# Reshaping a minibinder against a bacterial DUF6527 family protein

Target sequence: MATTLKPKLQFQHVFTTTIPSKLENNTLYISIPYNTVLHKCACGCGEEVSTPLSPTDWKLTYNGESVTLYPSIGNWSYKCRSHYWIREDRIEWADDWSEKQIIESRKLDEQIKKQHRADAENKITIEKNQKKKGLKQFLKDLFK

Starting binder, 68 residues: QRRYRRRRAPIILQEIIAKASPEETLELIRLVRLARREGTEKYEPAYRAIMERIGLPPSLESMFAPVQ

In silico complex, binder last:
């Protein structure tokens, strides 16, 4: 893995009512009619990532210059398994794992030391991936 | 002494989208962008007019004010 090739990425954001059929790299498409954000995965794999904007999904904020998405984006269903934050139009990689995953890095050795904490953290990540996977299928059907 | 004058209180876009038309949403975005570049005073009346109509906090100035 070429981690030295992961500089801070600057994305552009586009507020739009119309999503293009072909997404450009390094661009966040903020769809006003569908209340969602679409982009191509920041790792460069070409996969499309959608983040619905609802009280239980992602929060999008705008400060007059840049956008921020909360929480992080975990692409666990894709081969790249990329994990990053989008803060003020920039990609902040979580290549060091989430802070919880760093604590639990050795637990994937099947050492059952912190089972309830690891389960809670894994459930949160899995739930986000499952929601995103379902939305991606919905958006694919919509954008065909 | 300027370490806090650019404090942001960003708008939460899904609240605006839920209450405003697409045209109003785009106008609010434009006003916030211009206010960040040029200051709030010129754009406050237009921002307030839309935000008051849709029932959201109407102060553009408070968006850029330092945290007390």
């Amino acid at each position: 893995m070429a981690t030295t090739l992961k500089p801070k990425l600057q994305f552009q954001h586009v507020f739009t009512t119309t999503i293009p059929s072909k997404l450009e790299n390094n661009t966040l498409y903020i769809s006003i009619p569908y209340n969602t954000v679409l982009h191509k995965c920041a790792c460069g794999c070409g996969e499309e990532v959608s983040t619905p904007l609802s009280p239980t999904d992602w929060k999008l904020t705008y400060n007059g210059e840049s956008v921020t998405l909360y929480p992080s984006i975990g692409n666990w269903s894709y081969k790249c398994r990329s994990h990053y934050w989008i803060r003020e139009d920039r990609i902040e990689w979580a290549d060091d794992w989430s802070e919880k995953q760093i604590i639990e890095s050795r637990k994937l050795d099947e050492q059952i030391k912190k089972q309830h904490r690891a389960d809670a953290e894994n459930k949160i990540t899995i739930e986000k991936n499952q929601k995103k996977k379902g939305l991606k299928q919905f958006l694919k059907d919509l954008f065909k | 002494q300027r370490r806090y004058r650019r404090r942001r209180a960003p708008i939460i876009l899904q609240e605006i989208i839920a209450k405003a038309s697409p045209e109003e949403t785009l106008e609010l975005i434009r006003l916030v962008r211009l206010a960040r570049r040029e200051g709030t005073e010129k754009y406050e009346p237009a921002y307030r007019a839309i935000m008051e109509r849709i029932g959201l906090p109407p102060s553009l100035e408070s968006m850029f004010a330092p945290v007390q």

The site on this DUF6527 family protein included strand residues F15, N35 and W58 through Y62, along with loop residues such as I32, L53 to P55 and N63 to E65. The starting binder met it with positions 10 to 14, which run from strand 1 through a loop into helix 1, and with one face of helix 2.

None of these binders was made or assayed; all structures and outcomes were computed. Each trial was compared with the baseline, the best design up to that point.

## Helix 2 and strand 2

Trial 1 changed L to A at position 26 in helix 2, where the leucine packed against target F15 and I32. The variant was predicted to bind worse. Alanine only grazed target I32 and lost F15, so its methyl group was probably too short to cover this hydrophobic patch.

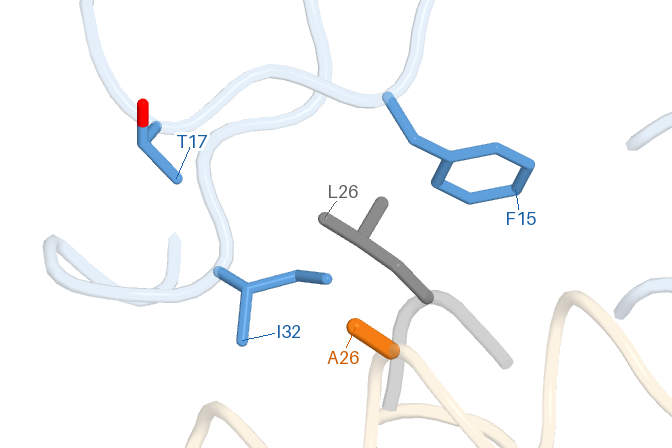
L to A at position 26 near target F15, T17 and I32, with the old side chain gray, the new one orange and target residues blue. Each close-up shows one of several predicted models, with close polar atoms joined by dashes; some don't hold up in repeat predictions, and the text doesn't count them.

Trial 2 changed M to S at position 63 in strand 2, where the methionine just brushed target Y62. The expectation from modelling was unchanged binding, and the baseline stayed. Serine made no lasting contact, suggesting that the original touch had been worth little.

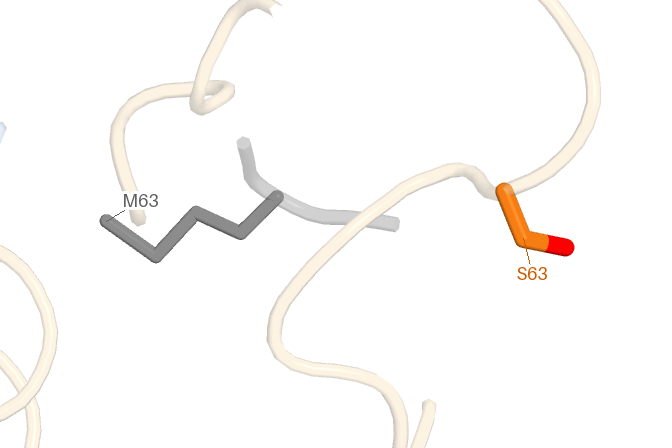
M to S at position 63, with the old binder overlaid on the new pose and no target residue near enough to draw.

## The loop and its neighbors around target Y62

Trial 3 combined I to V at position 11, L to T at position 13 and M to L at position 51. In the loop, binder I11 packed on target Y62 and shared a backbone hydrogen bond with it. Binder L13 did the same with target L60 and also touched F15 and Y62. Binder M51, in helix 3, had no stable contact.

For predicted binding, the combination was beneficial, and it became the baseline. Binder V11 now lay against target T61 and N63, T13 only skimmed L60, and L51 stayed off the target. The backbone bonds each moved along by one residue, pairing binder I12 with target Y62 and binder Q14 with target L60, while binder P10 lost its contacts. This new register may have fitted the target strand better, though no single substitution could be credited.

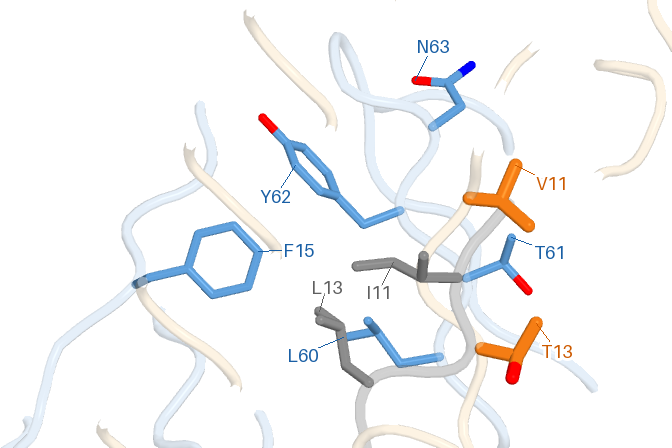
I to V at position 11 and L to T at position 13, with target F15 and L60 to N63.

Trial 4 changed A to E at position 46 in helix 3, plus L to M at position 60 and S to G at position 62 in strand 2. None of the old residues held a contact with the target. The predicted verdict was no gain, no loss, so the baseline stood. The replacements also stayed clear of the site, which probably explained the indifference.

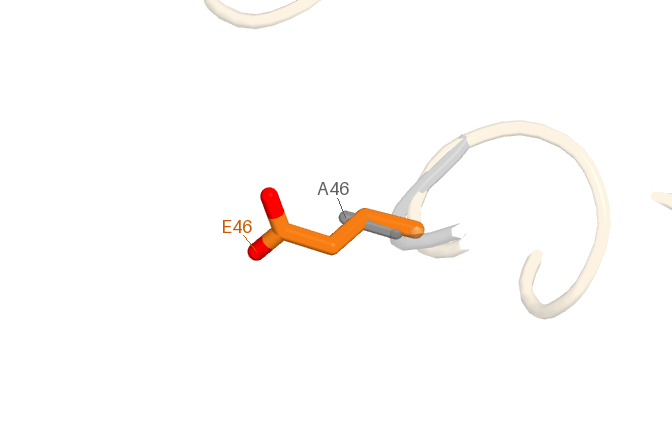
A to E at position 46, with no target residue within drawing range.

Trial 5 changed I to Y at position 12, I to T at position 29 and R to K at position 33. All the old residues packed on target Y62, with binder I12 and R33 also hydrogen bonding to it. Binder I29 additionally touched target F15, and R33 touched G64. The variant's modelled affinity was far lower than the baseline's. No reliable pose emerged, so new contacts could not be read. Altering bulk, polarity and reach around one tyrosine may have disrupted the fit.

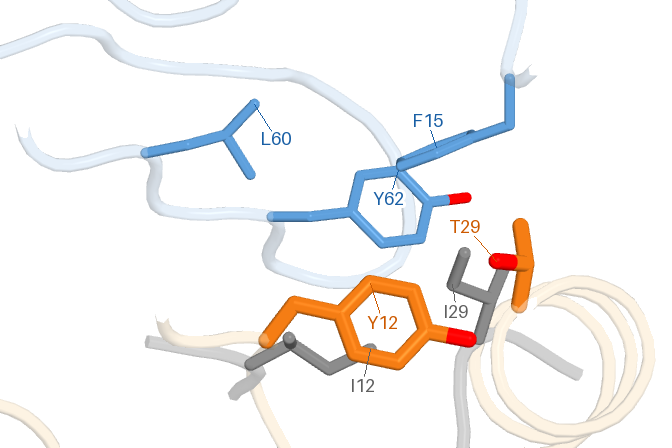
I to Y at position 12 and I to T at position 29, with target F15, L60 and Y62.

Trial 6 changed Q to D at position 14, I to F at position 29 and R to N at position 33. Binder Q14, in helix 1, packed on target L53, S54 and K59 and bonded to the L60 backbone through both main chain and side chain. Binder I29 and R33 flanked target Y62 as before.

This variant was predicted to bind worse. The pose shifted: binder D14 kept only target K59, F29 still covered F15 and Y62, and N33 bonded to the G64 backbone. Binder I12 also lost its hold on Y62. Losing the pairing with the target strand was a plausible cause, since aspartate's side chain cannot donate a hydrogen bond as glutamine's can, but the substitutions were not separated.

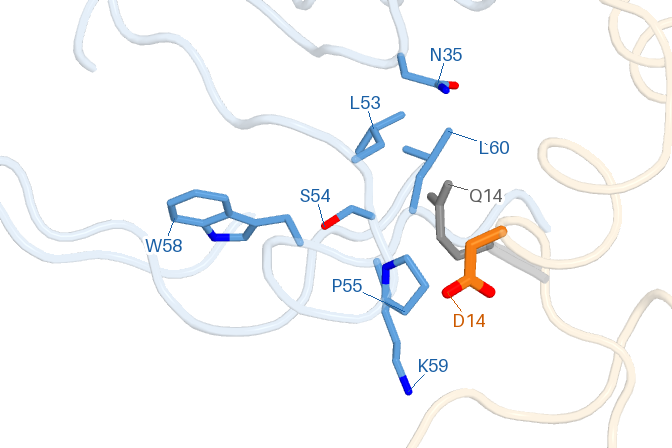
Q to D at position 14, with target N35, L53 to P55 and W58 to L60.

## Strand 2 and the rim of the interface

Trial 7 changed only S to G at position 62, a binder residue with no persistent target contact. The calculations suggested that this left binding unchanged, and it was not kept. Glycine made no contact either, and its extra flexibility apparently cost little here.

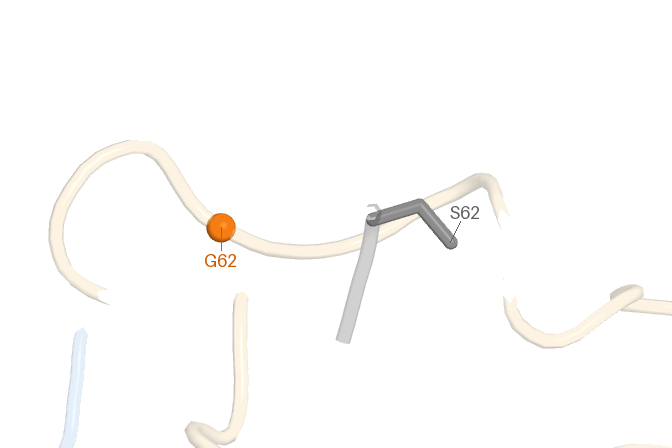
S to G at position 62, with the old binder superimposed on the new pose and no target residue close enough to show.

Trial 8 changed V to G at position 11, V to L at position 32 and Q to E at position 68. Binder V11 rested on target T61 and N63, binder V32 touched N63, and the terminal Q68 was free of the target. For predicted binding, the set was strongly detrimental. Binder G11 barely reached target Y62 and N63, L32 spread over Y62, N63 and G64, and E68 remained free. Glycine may have loosened the pairing loop, or leucine may have crowded the target.

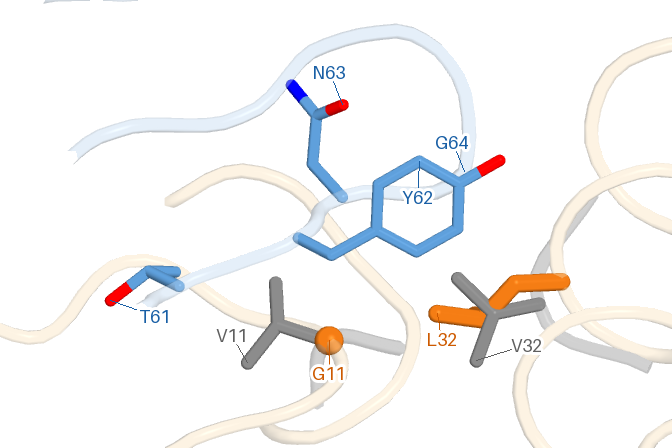
V to L at position 32 and V to G at position 11, with target T61 to G64.

Trial 9 changed A to E at position 46, S to V at position 59 in a loop, and M to Y at position 63. None of these binder residues steadily touched the target in the baseline. The variant was a keeper, predicted to bind better, and all its substitutions were carried forward. The new side chains also stayed off the target, although binder V32 gained packing on target Y62. An indirect effect through the binder's fold was possible, but the contacts did not reveal the cause.

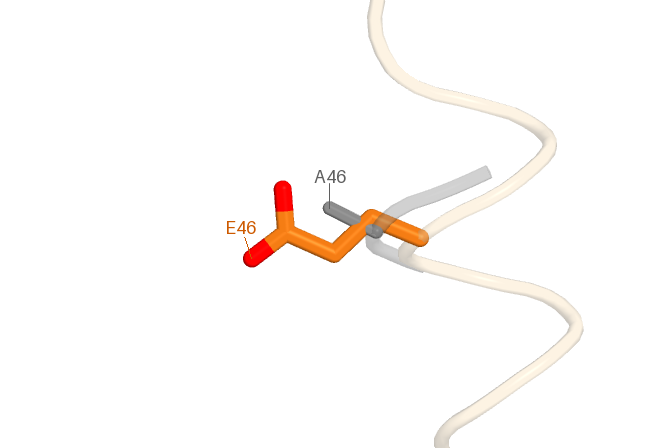
A to E at position 46, with no target residue nearby to display.

Trial 10 changed T to R at position 25 in helix 2, where threonine packed on target I32. Computed affinity seemed about the same, and the baseline was retained. Arginine kept that packing and added a hydrogen bond to the I32 backbone, while binder I29 and R33 lost packing on target Y62. The gains and losses may have cancelled.

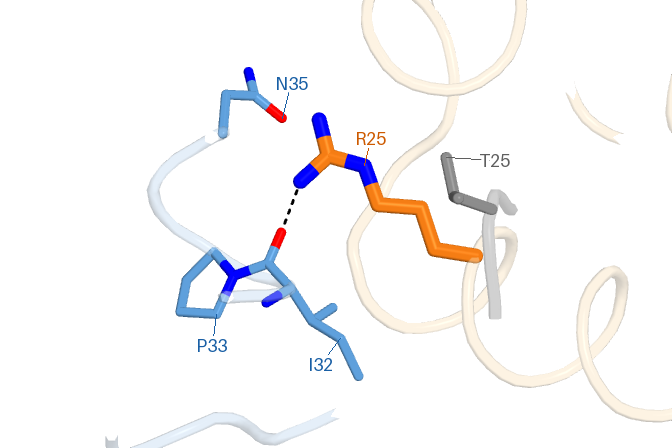
T to R at position 25, with target I32, P33 and N35.

## The target strand and the face of helix 2

Trial 11 changed I to L at position 12, Q to S at position 14 and I to W at position 29. Binder I12 and Q14 paired with target Y62 and L60, respectively, and I29 covered F15 and Y62. The variant was predicted to bind about as well and was not adopted.

Binder L12 kept its backbone bond and reached target F15, S14 preserved the bonds to L60, and W29 kept its packing while hydrogen bonding to Y62. Conserving the essential chemistry probably made the set tolerable: leucine is aliphatic like isoleucine, and serine can donate a hydrogen bond like glutamine.

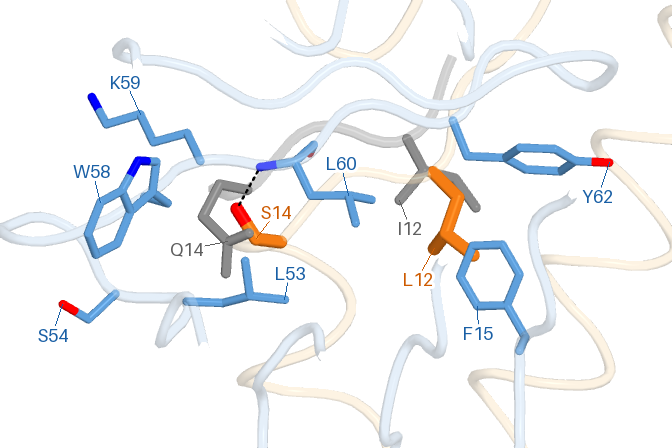
Q to S at position 14 and I to L at position 12, with target residues including F15, L53, L60 and Y62.

Trial 12 changed I to D at position 12, where isoleucine packed on target Y62 and paired with its backbone. The prediction was that this greatly weakened binding. Aspartate held no stable contact, the pose moved, and binder Q14 lost its main-chain bond to target L60. A charged group was probably too costly to bury beside this aromatic surface.

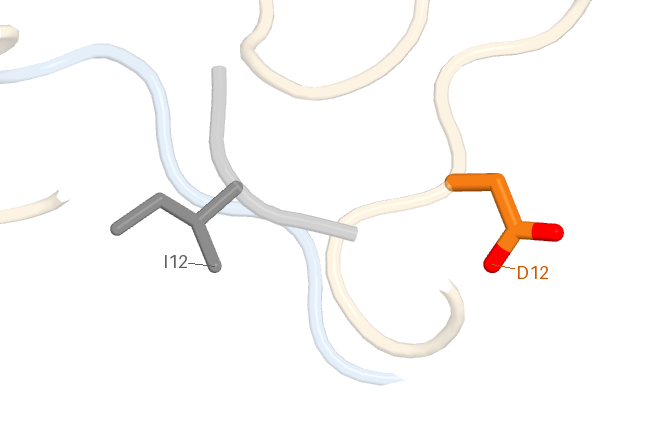
I to D at position 12, with the old binder placed over the new pose and no target residue close enough to include.

Trial 13 changed T to I at position 25, V to A at position 32 and R to P at position 33. Binder T25 touched target I32, V32 touched Y62 and N63, and R33 packed on Y62 and G64 while bonding to Y62. In the model, these substitutions were detrimental to binding. Binder I25 still met target I32, A32 kept only Y62, and P33 packed as arginine had but without the hydrogen bond. That loss, reduced packing or proline's strain on the helix could each have contributed.

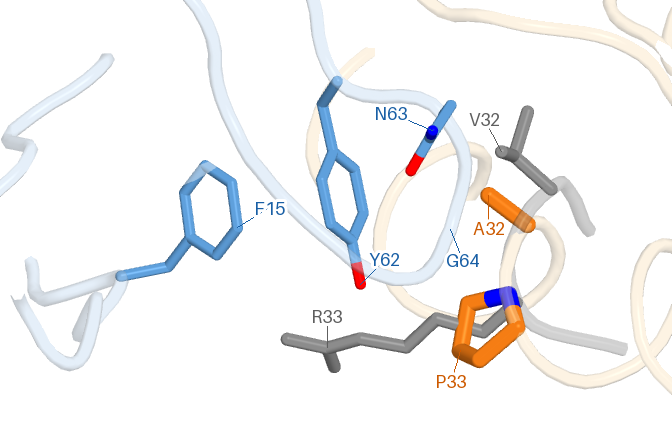
R to P at position 33 and V to A at position 32, with target F15 and Y62 to G64.

Trial 14 changed L to I at position 31, a helix 2 residue without steady target contact. The variant was one to keep, with better predicted binding, and it became the baseline. Isoleucine made no contact either, but neighboring binder V32 traded target N63 for G64, and binder P22 left target P33. A small adjustment of the helix was conceivable, though the contacts gave no clear explanation.

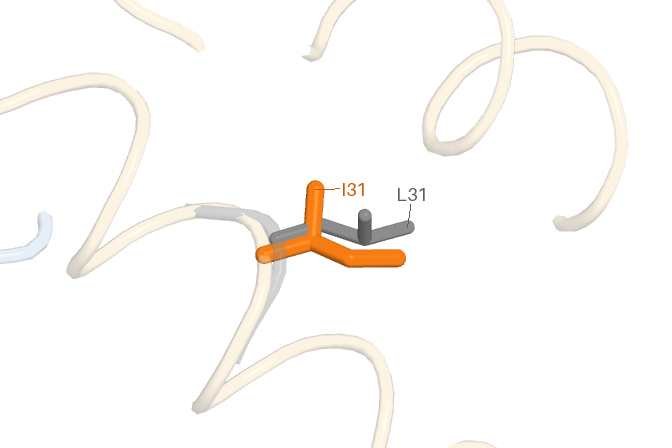
L to I at position 31, with no target residue near enough to appear.

## Helix 1 and the loop before it

Trial 15 changed A to N at position 18 in helix 1, where alanine sat against target P55. Predicted affinity appeared to match the baseline's, so alanine stayed. Asparagine only brushed P55, and binder Q14 lost its packing on target L53 and S54, suggesting that this edge of the site was forgiving.

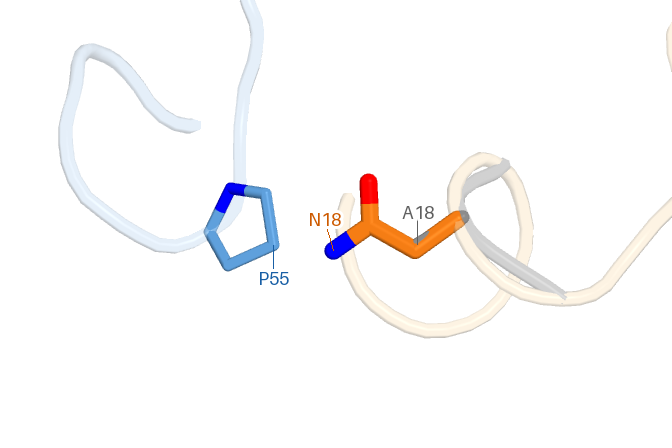
A to N at position 18, with target P55.

Trial 16 changed I to Y at position 12, this time alone, replacing the side chain that lay against target Y62. The variant was predicted to bind far worse. Tyrosine kept the backbone bond and packed on target F15, L60 and Y62. However, binder Q14 lost its side-chain bond to L60, I17 left target I32, and A18 left P55. The ring probably took up too much room and unseated helix 1.

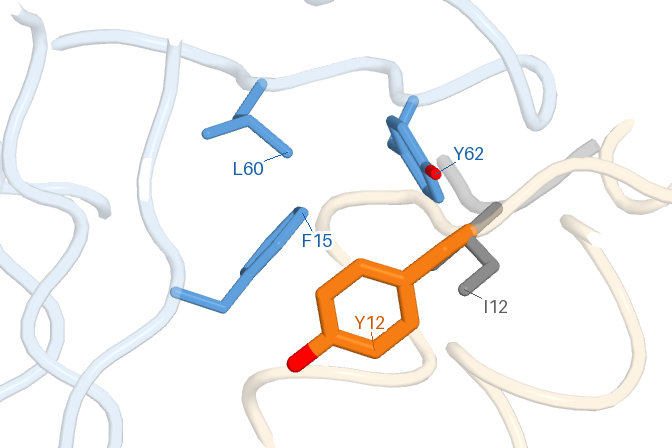
I to Y at position 12, with target F15, L60 and Y62.

Trial 17 changed I to F at position 12, I to V at position 29 and R to I at position 33. Binder I12 paired with target Y62, I29 packed on F15 and Y62, and R33 hydrogen bonded to Y62. Modelling indicated that the combination greatly weakened binding. Binder F12 made the same contacts as the tyrosine had, V29 lost target Y62, and I33 packed on Y62 and G64 without bonding. Helix 1 again lost contacts, consistent with crowding by a ring, although the other substitutions may have shared the blame.

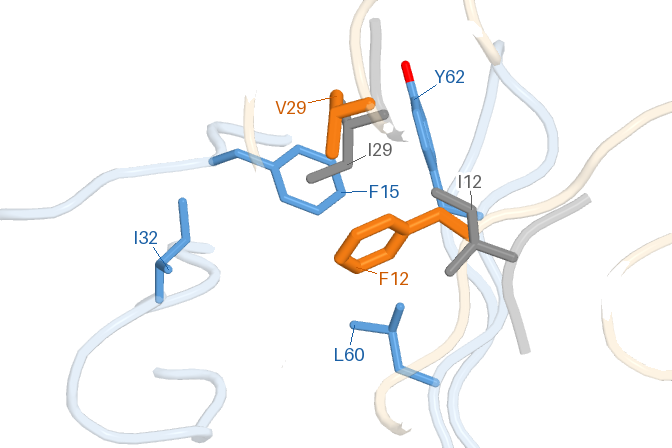
I to F at position 12 and I to V at position 29, with target F15, I32, L60 and Y62.

Trial 18 changed I to T at position 17 in helix 1, where isoleucine packed on target I32 and L60. For predicted binding, this was highly detrimental. Threonine gave up that packing and hydrogen bonded to target N35, while binder I29 lost target Y62. The polar bond evidently could not replace the hydrophobic contact.

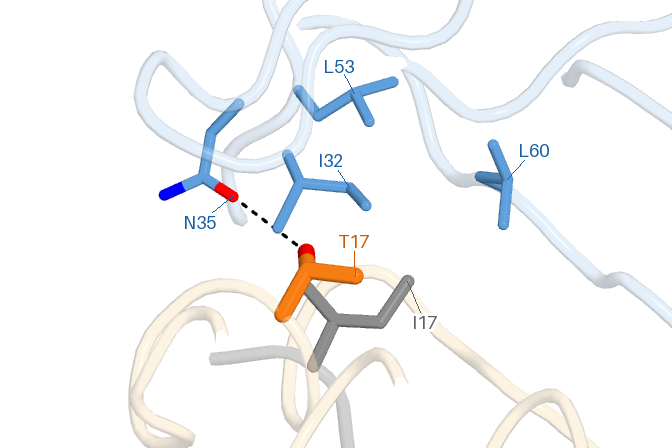
I to T at position 17, with target I32, N35, L53 and L60.

## The whole interface

The best design came from trial 14 and carried V11, T13, I31, E46, L51, V59 and Y63. It was predicted to bind far better than the start, with a confidently modelled interface.

Final binder: QRRYRRRRAPVITQEIIAKASPEETLELIRIVRLARREGTEKYEPEYRAILERIGLPPVLESYFAPVQ

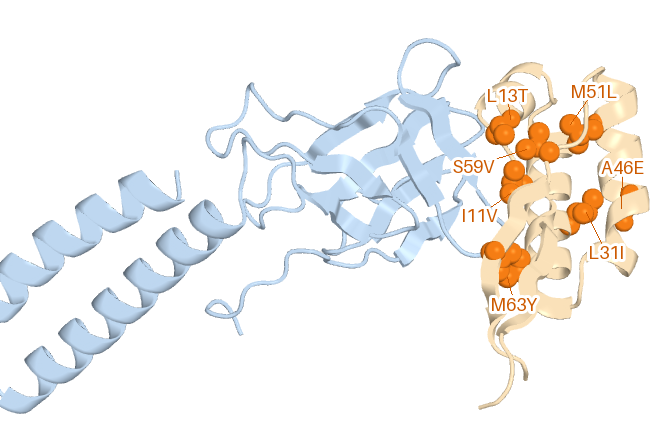
The final complex, with the target pale blue, the binder pale orange and side chains that differ from the start as orange spheres.

The predictions favored a binder that paired its backbone with target Y62 and L60 through positions 12 and 14. Position 12 suited a medium aliphatic side chain, and position 14 a neutral hydrogen-bond donor such as glutamine. Isoleucine at 17 covered target I32 and L60, while hydrophobic bulk at 26 and 29 suited the patch around F15. The favored design also kept valines at 11 and 32 along target Y62 to G64, binder R33 bonded to Y62, and binder R36 in a salt bridge with E65, though none of these was probed alone. Positions 18 and 25 tolerated the polar replacements tried.

The predictions argued against aspartate or an aromatic ring at position 12, threonine at 17 and alanine at 26. Glycine at 11, aspartate at 14 and proline at 33 were suspect only as parts of combinations. Overall, the models favored snug hydrophobic packing around an intact backbone pairing over added bulk or extra polar bonds.